Design review: a minibinder against a DUF2384 domain-containing protein

The target is a DUF2384 domain-containing protein from Sanguibacter suaedae.

Target sequence: MSISAIVEAHGNTTRMNDHEVARRLVNHLGATAVAALAGSKDAKAPFRWMKETTPSAGASERMRVAHRVWQVLADGENEHTARAWFVGANPLLGEQSPVLALREGRCTEVLQAATAFLDGSWGA

Starting binder, the first parent sequence: QLEEEIEKFMKYIRRAKKLMKEIEELDERAAENADDDDDDDDGEEFLEVALKLQDAHKKARRSYRKIIRLLEELAEEEEEQ

This is the structural model for those sequences.
Amino acid sequence: MSISAIVEAHGNTTRMNDHEVARRLVNHLGATAVAALAGSKDAKAPFRWMKETTPSAGASERMRVAHRVWQVLADGENEHTARAWFVGANPLLGEQSPVLALREGRCTEVLQAATAFLDGSWGA
Amino acid sequence: QLEEEIEKFMKYIRRAKKLMKEIEELDERAAENADDDDDDDDGEEFLEVALKLQDAHKKARRSYRKIIRLLEELAEEEEEQ
């Protein structure tokens, strides 16, 4: 994984509208995880965000961070590993999963954890 | 001691796989009911499953680390003999 790929992932996510970000995340992570990381109690909310409903600013931020992380991870790992990373306990997040950390608004910490994972600072 | 720890590791991995499958089932249910007006618990159920998955993964990692230490100890003993 190169610095160029990380910068490209950031730029790609910034240019997408909220509906497209939601659509891609649901395809990758499933609607229940997307609802959770975005802060919703409604597992159906992501389907509305995909179509016509604009998510709140906070939900949009969390989803955009998740999408940036996904792009970075999927380039370096297979899809199953990337999906599992989002729901597994992460030592850099106090053993909280990235999905639940994003739900709490810990976006910077999740980005840092994803970078550490790709640099080979995995699992201890 | 090593065999016991391997069995623990496999138990926690199996638990984690089962919980991942439960998430897939919740996603299928949410997609099938996307147009329904009824109030469902899929979001709350995900949160419960996610916490269990964190726990199973943490325990699997702990067992894995013990296995590695035991294997290193066995290798050192063999070289000394």

All structures and outcomes here are computed, not measured: each change in binding reflects how a structure prediction model scores that variant's interface.

1. The first candidate carries A34H in the binder's loop, with Q54E and H57Q on its second helix. It underperforms the parent sequence in silico, so the parent stays. In the parent, the Q54 side chain hydrogen-bonds to target S97 and packs on target A89, Q96 and S97, while H57 packs on target G88 and A89. E54 keeps the hydrogen bonds but loses A89, and Q57 loses its packing on A89 too. H34 still packs on target F47, as A34 does. Weaker packing around A89 may contribute, though the three mutations cannot be separated.

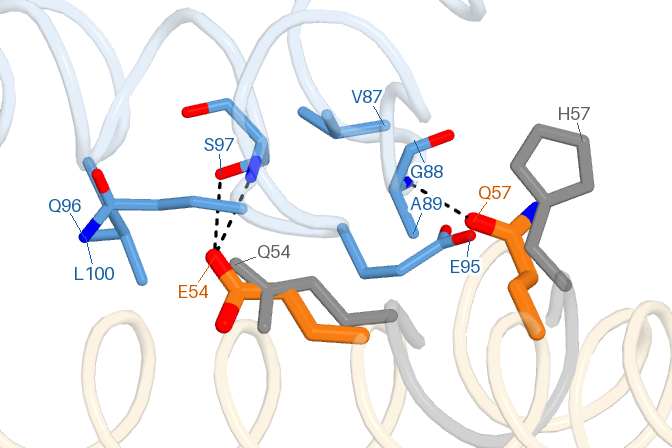
Close-up of Q54E and H57Q, with the old side chains in gray, the new ones in orange and target residues, including A89, Q96 and S97, in blue. The close-ups each come from a single predicted structure, whose polar contacts are dashed; the description keeps to bonds found in a majority of the models.

2. The next candidate combines A30R on the first helix with R65E on the second. It is expected to be a much weaker binder than the parent sequence, which is kept. A30 is a small residue lying close to target T32, A43 and F47 without firm contact. R30 gains a hydrogen bond to T32 and packs on A43 and K44, yet the outcome is poor. One likely reason is charge: arginine and target K44 are both positive. Position 65 has no steady target contact before or after, so R65E offers no contact-based explanation.

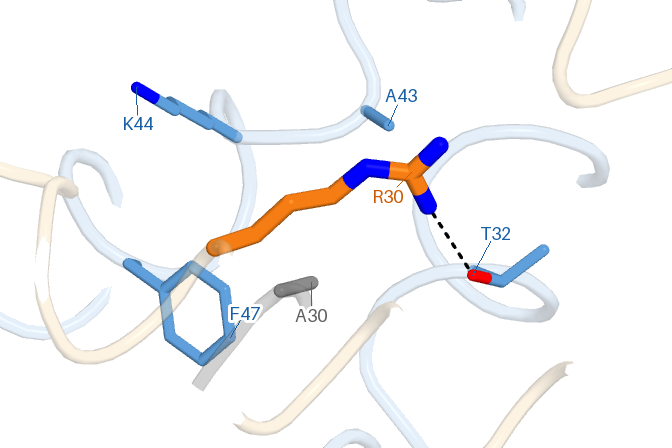
Close-up of A30R, with target T32, A43, K44 and F47 drawn.

3. Here D36F in the loop is paired with F46T on the second helix. The candidate is inferior to the parent sequence by the score and is not carried forward. F46 is a large aromatic side chain packing on target T32, A33, A36 and V99. T46 keeps T32 and picks up target A43, but gives up A33, A36 and V99. A smaller, more polar side chain probably fills this apolar site less well. F36 still hydrogen-bonds to target K44 through its own backbone, as D36 does, so the contacts show no direct cost there.

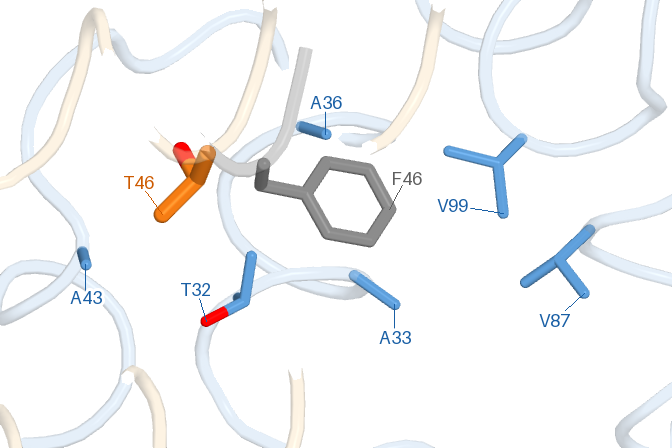
Close-up of F46T, with target T32, A33, A36, A43, V87 and V99 drawn.

4. This candidate brings together M20L on the first helix and D42H and Q54M on the second. It is predicted to bind worse than the parent sequence, which remains in place. M54 packs on target A89, Q96, S97 and L100, so it covers more surface than Q54, but it loses both hydrogen bonds to S97. Methionine's side chain cannot replace that polar pairing, which may explain part of the drop. L20 also loses M20's packing on target A84 and only brushes V87. H42 stays near target A43 without firm contact.

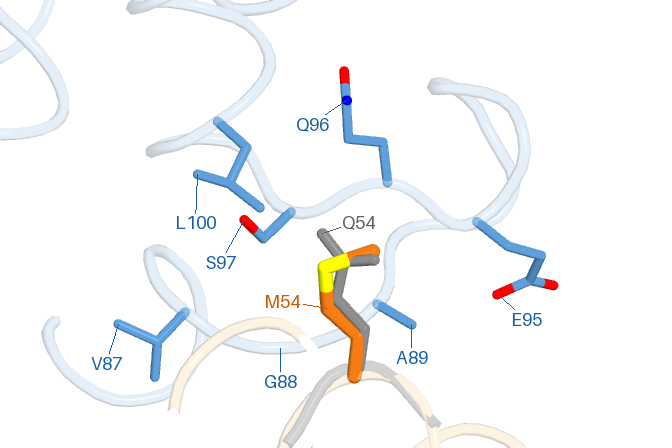
Close-up of Q54M, with target V87, G88, A89, E95, Q96, S97 and L100 drawn.

5. The mutations are now L26K on the first helix, N33S in the loop and L51V on the second helix. Against the parent sequence, this candidate is a weaker binder by prediction, and the parent is retained. N33 hydrogen-bonds to target K44 through its backbone; at S33 that bond is gone and only a loose approach remains. L51 packs on target L100, whereas the shorter V51 hardly reaches it. K26 sits near target T32 much as L26 does. Lost contact at 33 and 51 is a plausible cause, but neither mutation is tested alone.

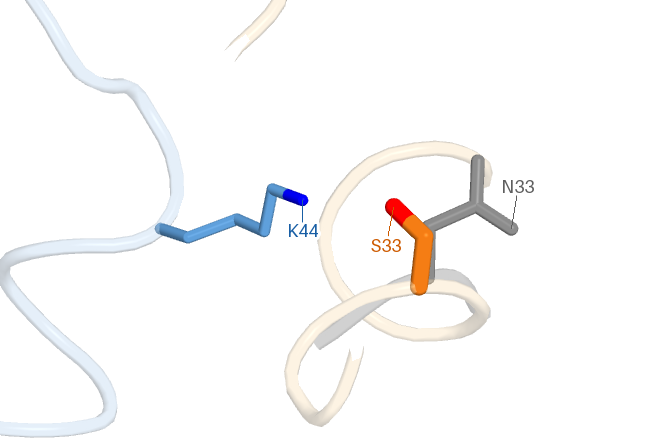
Close-up of N33S, with target K44 drawn.

6. D38Q in the loop joins D42H and R61H on the second helix. The candidate falls far below the parent sequence in silico, and the parent is kept. R61 does three jobs: its side chain hydrogen-bonds to the backbone of target A89, packs on P91 and forms a salt bridge with E95. H61 keeps none of these firmly, lying only loosely near P91 and A124. Losing a positive partner for the acidic E95 probably matters. Q38 retains the backbone hydrogen bond to target K44, while D40, itself unchanged, loses its salt bridge with K44.

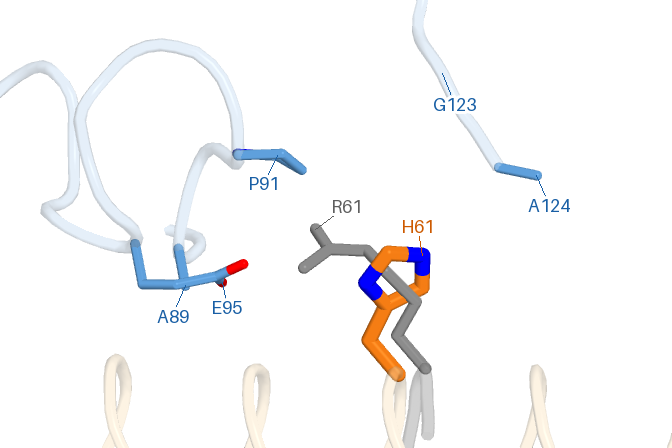
Close-up of R61H, with target A89, P91, E95, G123 and A124 drawn.

7. D39G and D55A, both on the second helix, make up this candidate. It scores about level with the parent sequence, which therefore stays. Neither D39 nor D55 has a steady target contact, and neither do their replacements, so a flat result is unsurprising. The salt bridge between binder D40 and target K44 also disappears in this model. Its loss accompanies several weaker candidates above, but here it brings no clear penalty, so that bridge alone is a poor guide to the outcome.

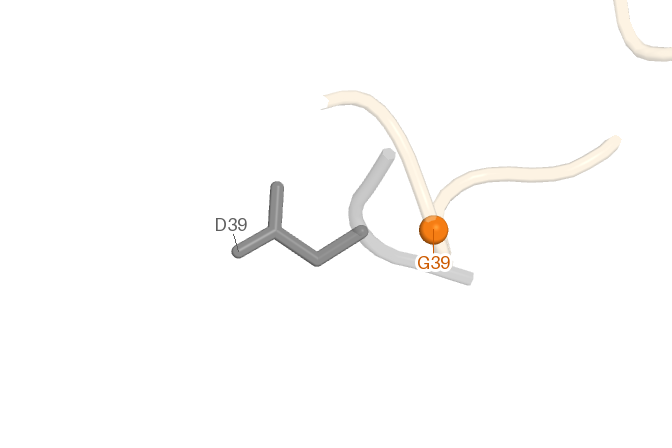
Close-up of D39G, where no target residue is close enough to be drawn.

8. The second helix now takes G43E, Q54N and R61Q together. This candidate is inferior to the parent sequence by the score and is dropped. E43 packs on target K41, a contact G43 lacks. N54 keeps a hydrogen bond to the backbone of S97, adds one to the backbone of E95 and packs on L100, but loses A89. Q61 still hydrogen-bonds to the backbone of A89, yet being uncharged it cannot bridge to E95. Binder R62 and R65 form salt bridges with E95 instead, which evidently does not restore the predicted binding.

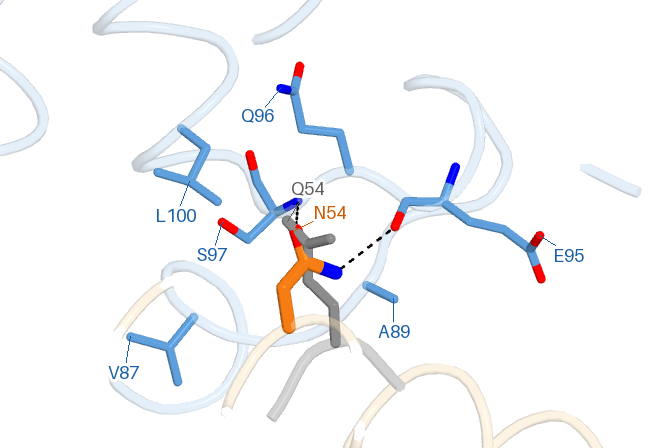
Close-up of Q54N, with target V87, A89, E95, Q96, S97 and L100 drawn.

9. A30V on the first helix is combined with G43M and K58A on the second. This candidate outperforms the parent sequence in silico, and all three mutations carry forward as the new parent. V30 packs on target T32, A43 and F47, where A30 only comes close. M43 packs on A35, A36, K41 and A43, in place of a glycine with no side chain. A58 still packs on target E95, as K58 does. The likeliest reason is added apolar packing at 30 and 43, although the gain belongs to the set and cannot be divided among its members.

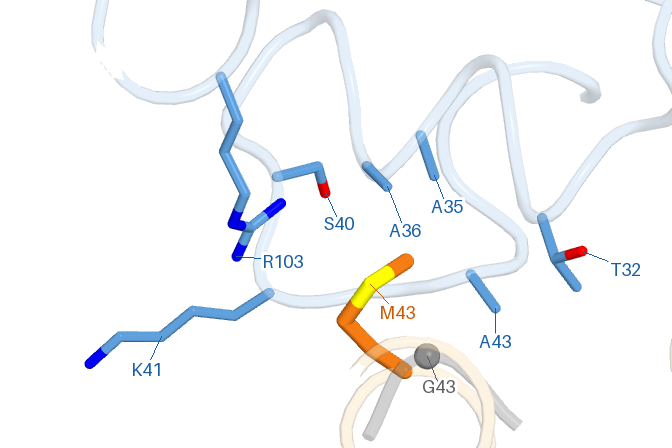
Close-up of G43M, with target T32, A35, A36, S40, K41, A43 and R103 drawn.

10. Built on the new parent, this candidate has E3M and K17E on the first helix and H57E on the second. Its predicted binding is essentially unchanged, and the parent sequence is kept. Positions 3 and 17 have no steady target contact in either version. E57 continues to pack on target G88 and to hydrogen-bond to the backbone of A89, but loses its packing on A89. Since glutamate keeps the polar contact, position 57 appears to tolerate this change, at least in this combination.

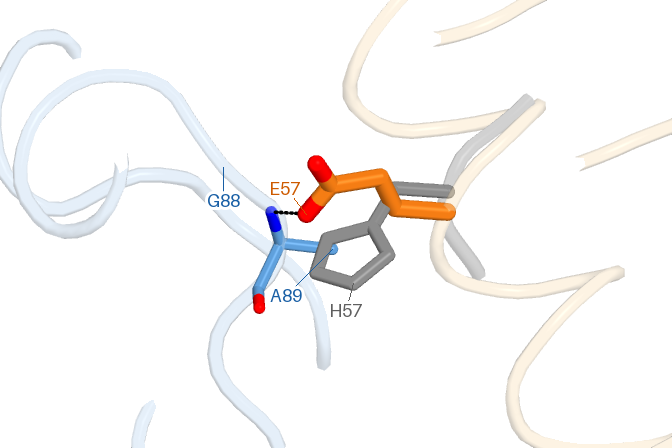
Close-up of H57E, with target G88 and A89 drawn.

11. D35N in the loop is paired with F46P on the second helix. The candidate is predicted to bind far worse than the parent sequence, which is retained. P46 still packs on target T32 and A36 and adds A35, K41 and A43, but it loses F46's contacts with A33 and V99. N35 even gains a hydrogen bond to target K51. Contacts alone therefore do not account for so large a fall. Proline commonly disrupts helices, and it also lacks phenylalanine's aromatic bulk; either could be involved.

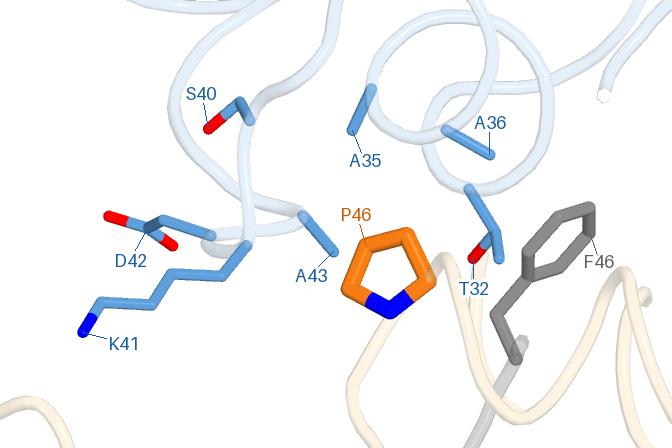
Close-up of F46P, with target T32, A35, A36, S40, K41, D42 and A43 drawn.

12. The mutations are D27N on the first helix and A58L on the second. This candidate is on a par with the parent sequence by the score, so nothing is carried forward. N27 keeps D27's packing on target G30 and T32 and its hydrogen bonds to T32, and adds one to the backbone of A31. L58 packs on target E95, just as A58 does. The polar role at 27 survives without the negative charge, which fits the flat result.

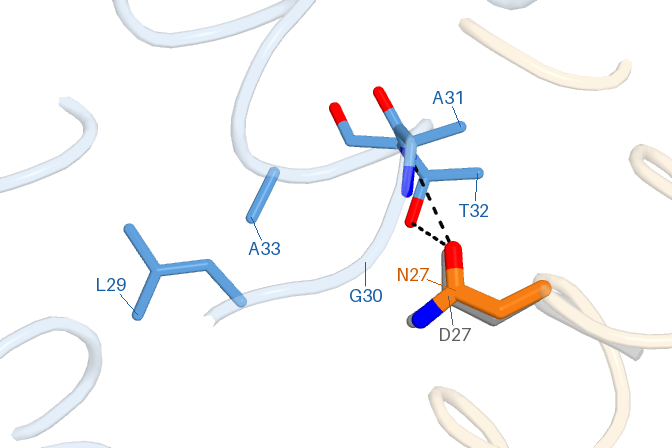
Close-up of D27N, with target L29, G30, A31, T32 and A33 drawn.

13. D27E is tested alongside A58W. Compared with the parent sequence, the candidate shows no meaningful change in silico, and the parent stays. E27 hydrogen-bonds to T32 and to the backbone of target A31, T32 and A33, a wider set than D27 has. W58 packs on E95, no more than A58 manages despite its much larger aromatic side chain. Meanwhile, binder L26 loses its packing on T32, and V30 loses T32 and A43. These losses may offset the added hydrogen bonds.

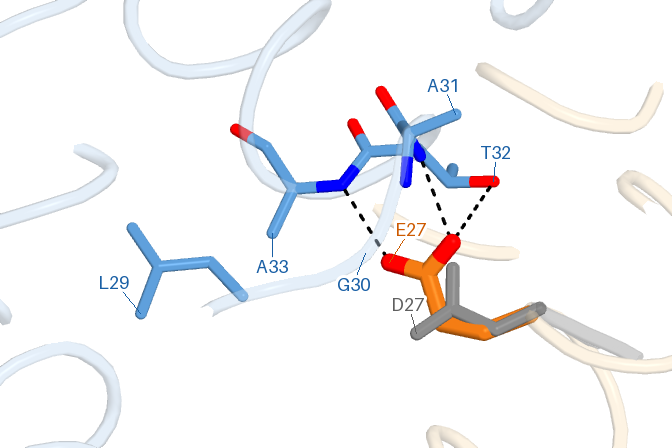
Close-up of D27E, with target L29, G30, A31, T32 and A33 drawn.

14. D39G and D40E are neighboring mutations at the start of the second helix. The candidate is expected to be a stronger binder than the parent sequence, and both mutations carry forward. G39 now forms a backbone-to-backbone hydrogen bond with target A43, where D39 has no steady contact. E40 gives up D40's salt bridge with target K44, but binder D38 and D42 each form one with it. This rearranged polar contact around K44 is a reasonable explanation. D39G brought no gain earlier, beside D55A in the first parent, so its benefit may depend on D40E or on the newer background.

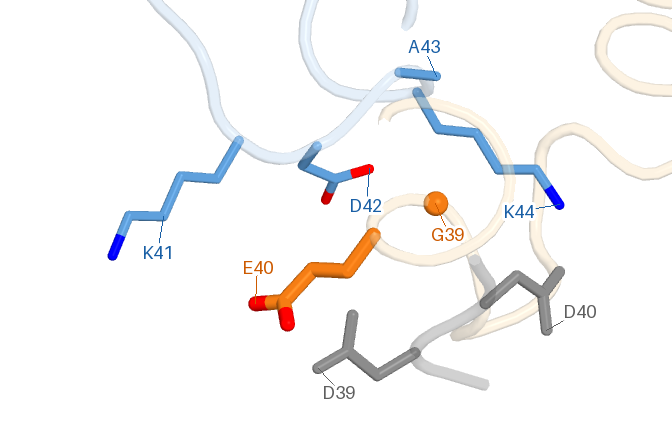
Close-up of D39G and D40E, with the old binder laid onto the new pose and target K41, D42, A43 and K44 drawn.

15. This candidate carries M20E on the first helix, with A58R and R61Q on the second. It is predicted to bind worse than the parent sequence, and the parent is kept. M20 packs on target A84, but E20 has no steady contact. R58 forms a salt bridge with target E95 and packs on A89, while Q61 loses both the E95 bridge and the packing on P91. The arginine at 58 thus replaces the charge pairing without rescuing the candidate. Swapping apolar methionine for charged glutamate beside an alanine may add to the cost.

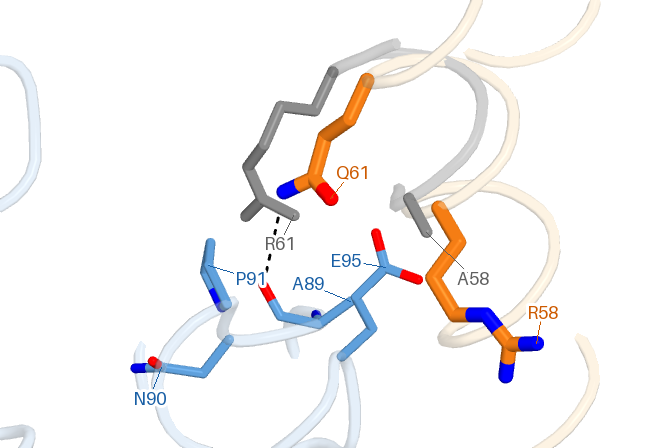
Close-up of R61Q and A58R, with target A89, N90, P91 and E95 drawn.

16. E40W and L51Y both fall on the second helix. The candidate performs about as well as the parent sequence by the score, so the parent is unchanged. W40 packs on target K41, which E40 only approaches. Y51 packs on target L100, as L51 does. The extra aromatic contact at 40 brings no visible predicted benefit, while tyrosine seems large enough to preserve the apolar contact at 51.

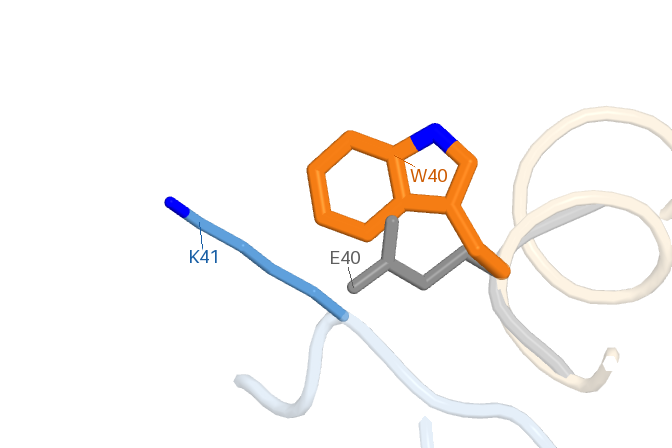
Close-up of E40W, with target K41 drawn.

The best design overall is the parent sequence left standing after these comparisons: the starting binder plus A30V, D39G, D40E, G43M and K58A. It is predicted to bind far better than the start.

Final binder: QLEEEIEKFMKYIRRAKKLMKEIEELDERVAENADDDDGEDDMEEFLEVALKLQDAHAKARRSYRKIIRLLEELAEEEEEQ

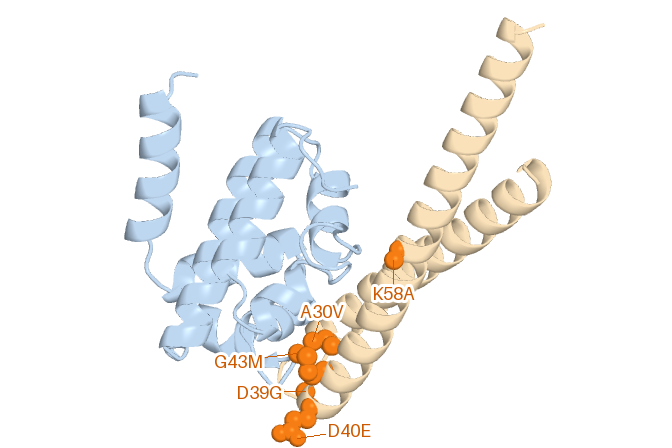
The whole final complex, with the target in pale blue, the binder in pale orange and the side chains that differ from the start as orange spheres.

What this target wants from a binder, as far as the predictions show, is an apolar center with polar contacts around it. At position 46 they favor phenylalanine, which packs on target T32, A33, A36 and V99; the candidates with threonine or proline there both do worse. Valine at 30 and methionine at 43 appear in a winning set, whereas the candidates with arginine at 30 or glutamate at 43 lose. Because each was tested with other mutations, these are preferences, not isolated effects.

At the other end, the predictions favor keeping R61, which reaches A89, P91 and E95. All three candidates that replace it lose, and salt bridges to E95 from other arginines do not make up for it. Q54 also looks worth keeping, since the glutamate, methionine and asparagine versions all sit in weaker candidates. Near target K44, acidic residues at 38 and 42 with glycine at 39 suit the final arrangement.

Some positions look more forgiving: 27 accepts asparagine or glutamate, and 58 accepts alanine, leucine or tryptophan, with little predicted change. The main things to avoid are positive charge at 30, small or helix-disrupting residues at 46, and loss of the arginine at 61. A new contact is not enough by itself: several weaker candidates gain one while losing a better-placed partner.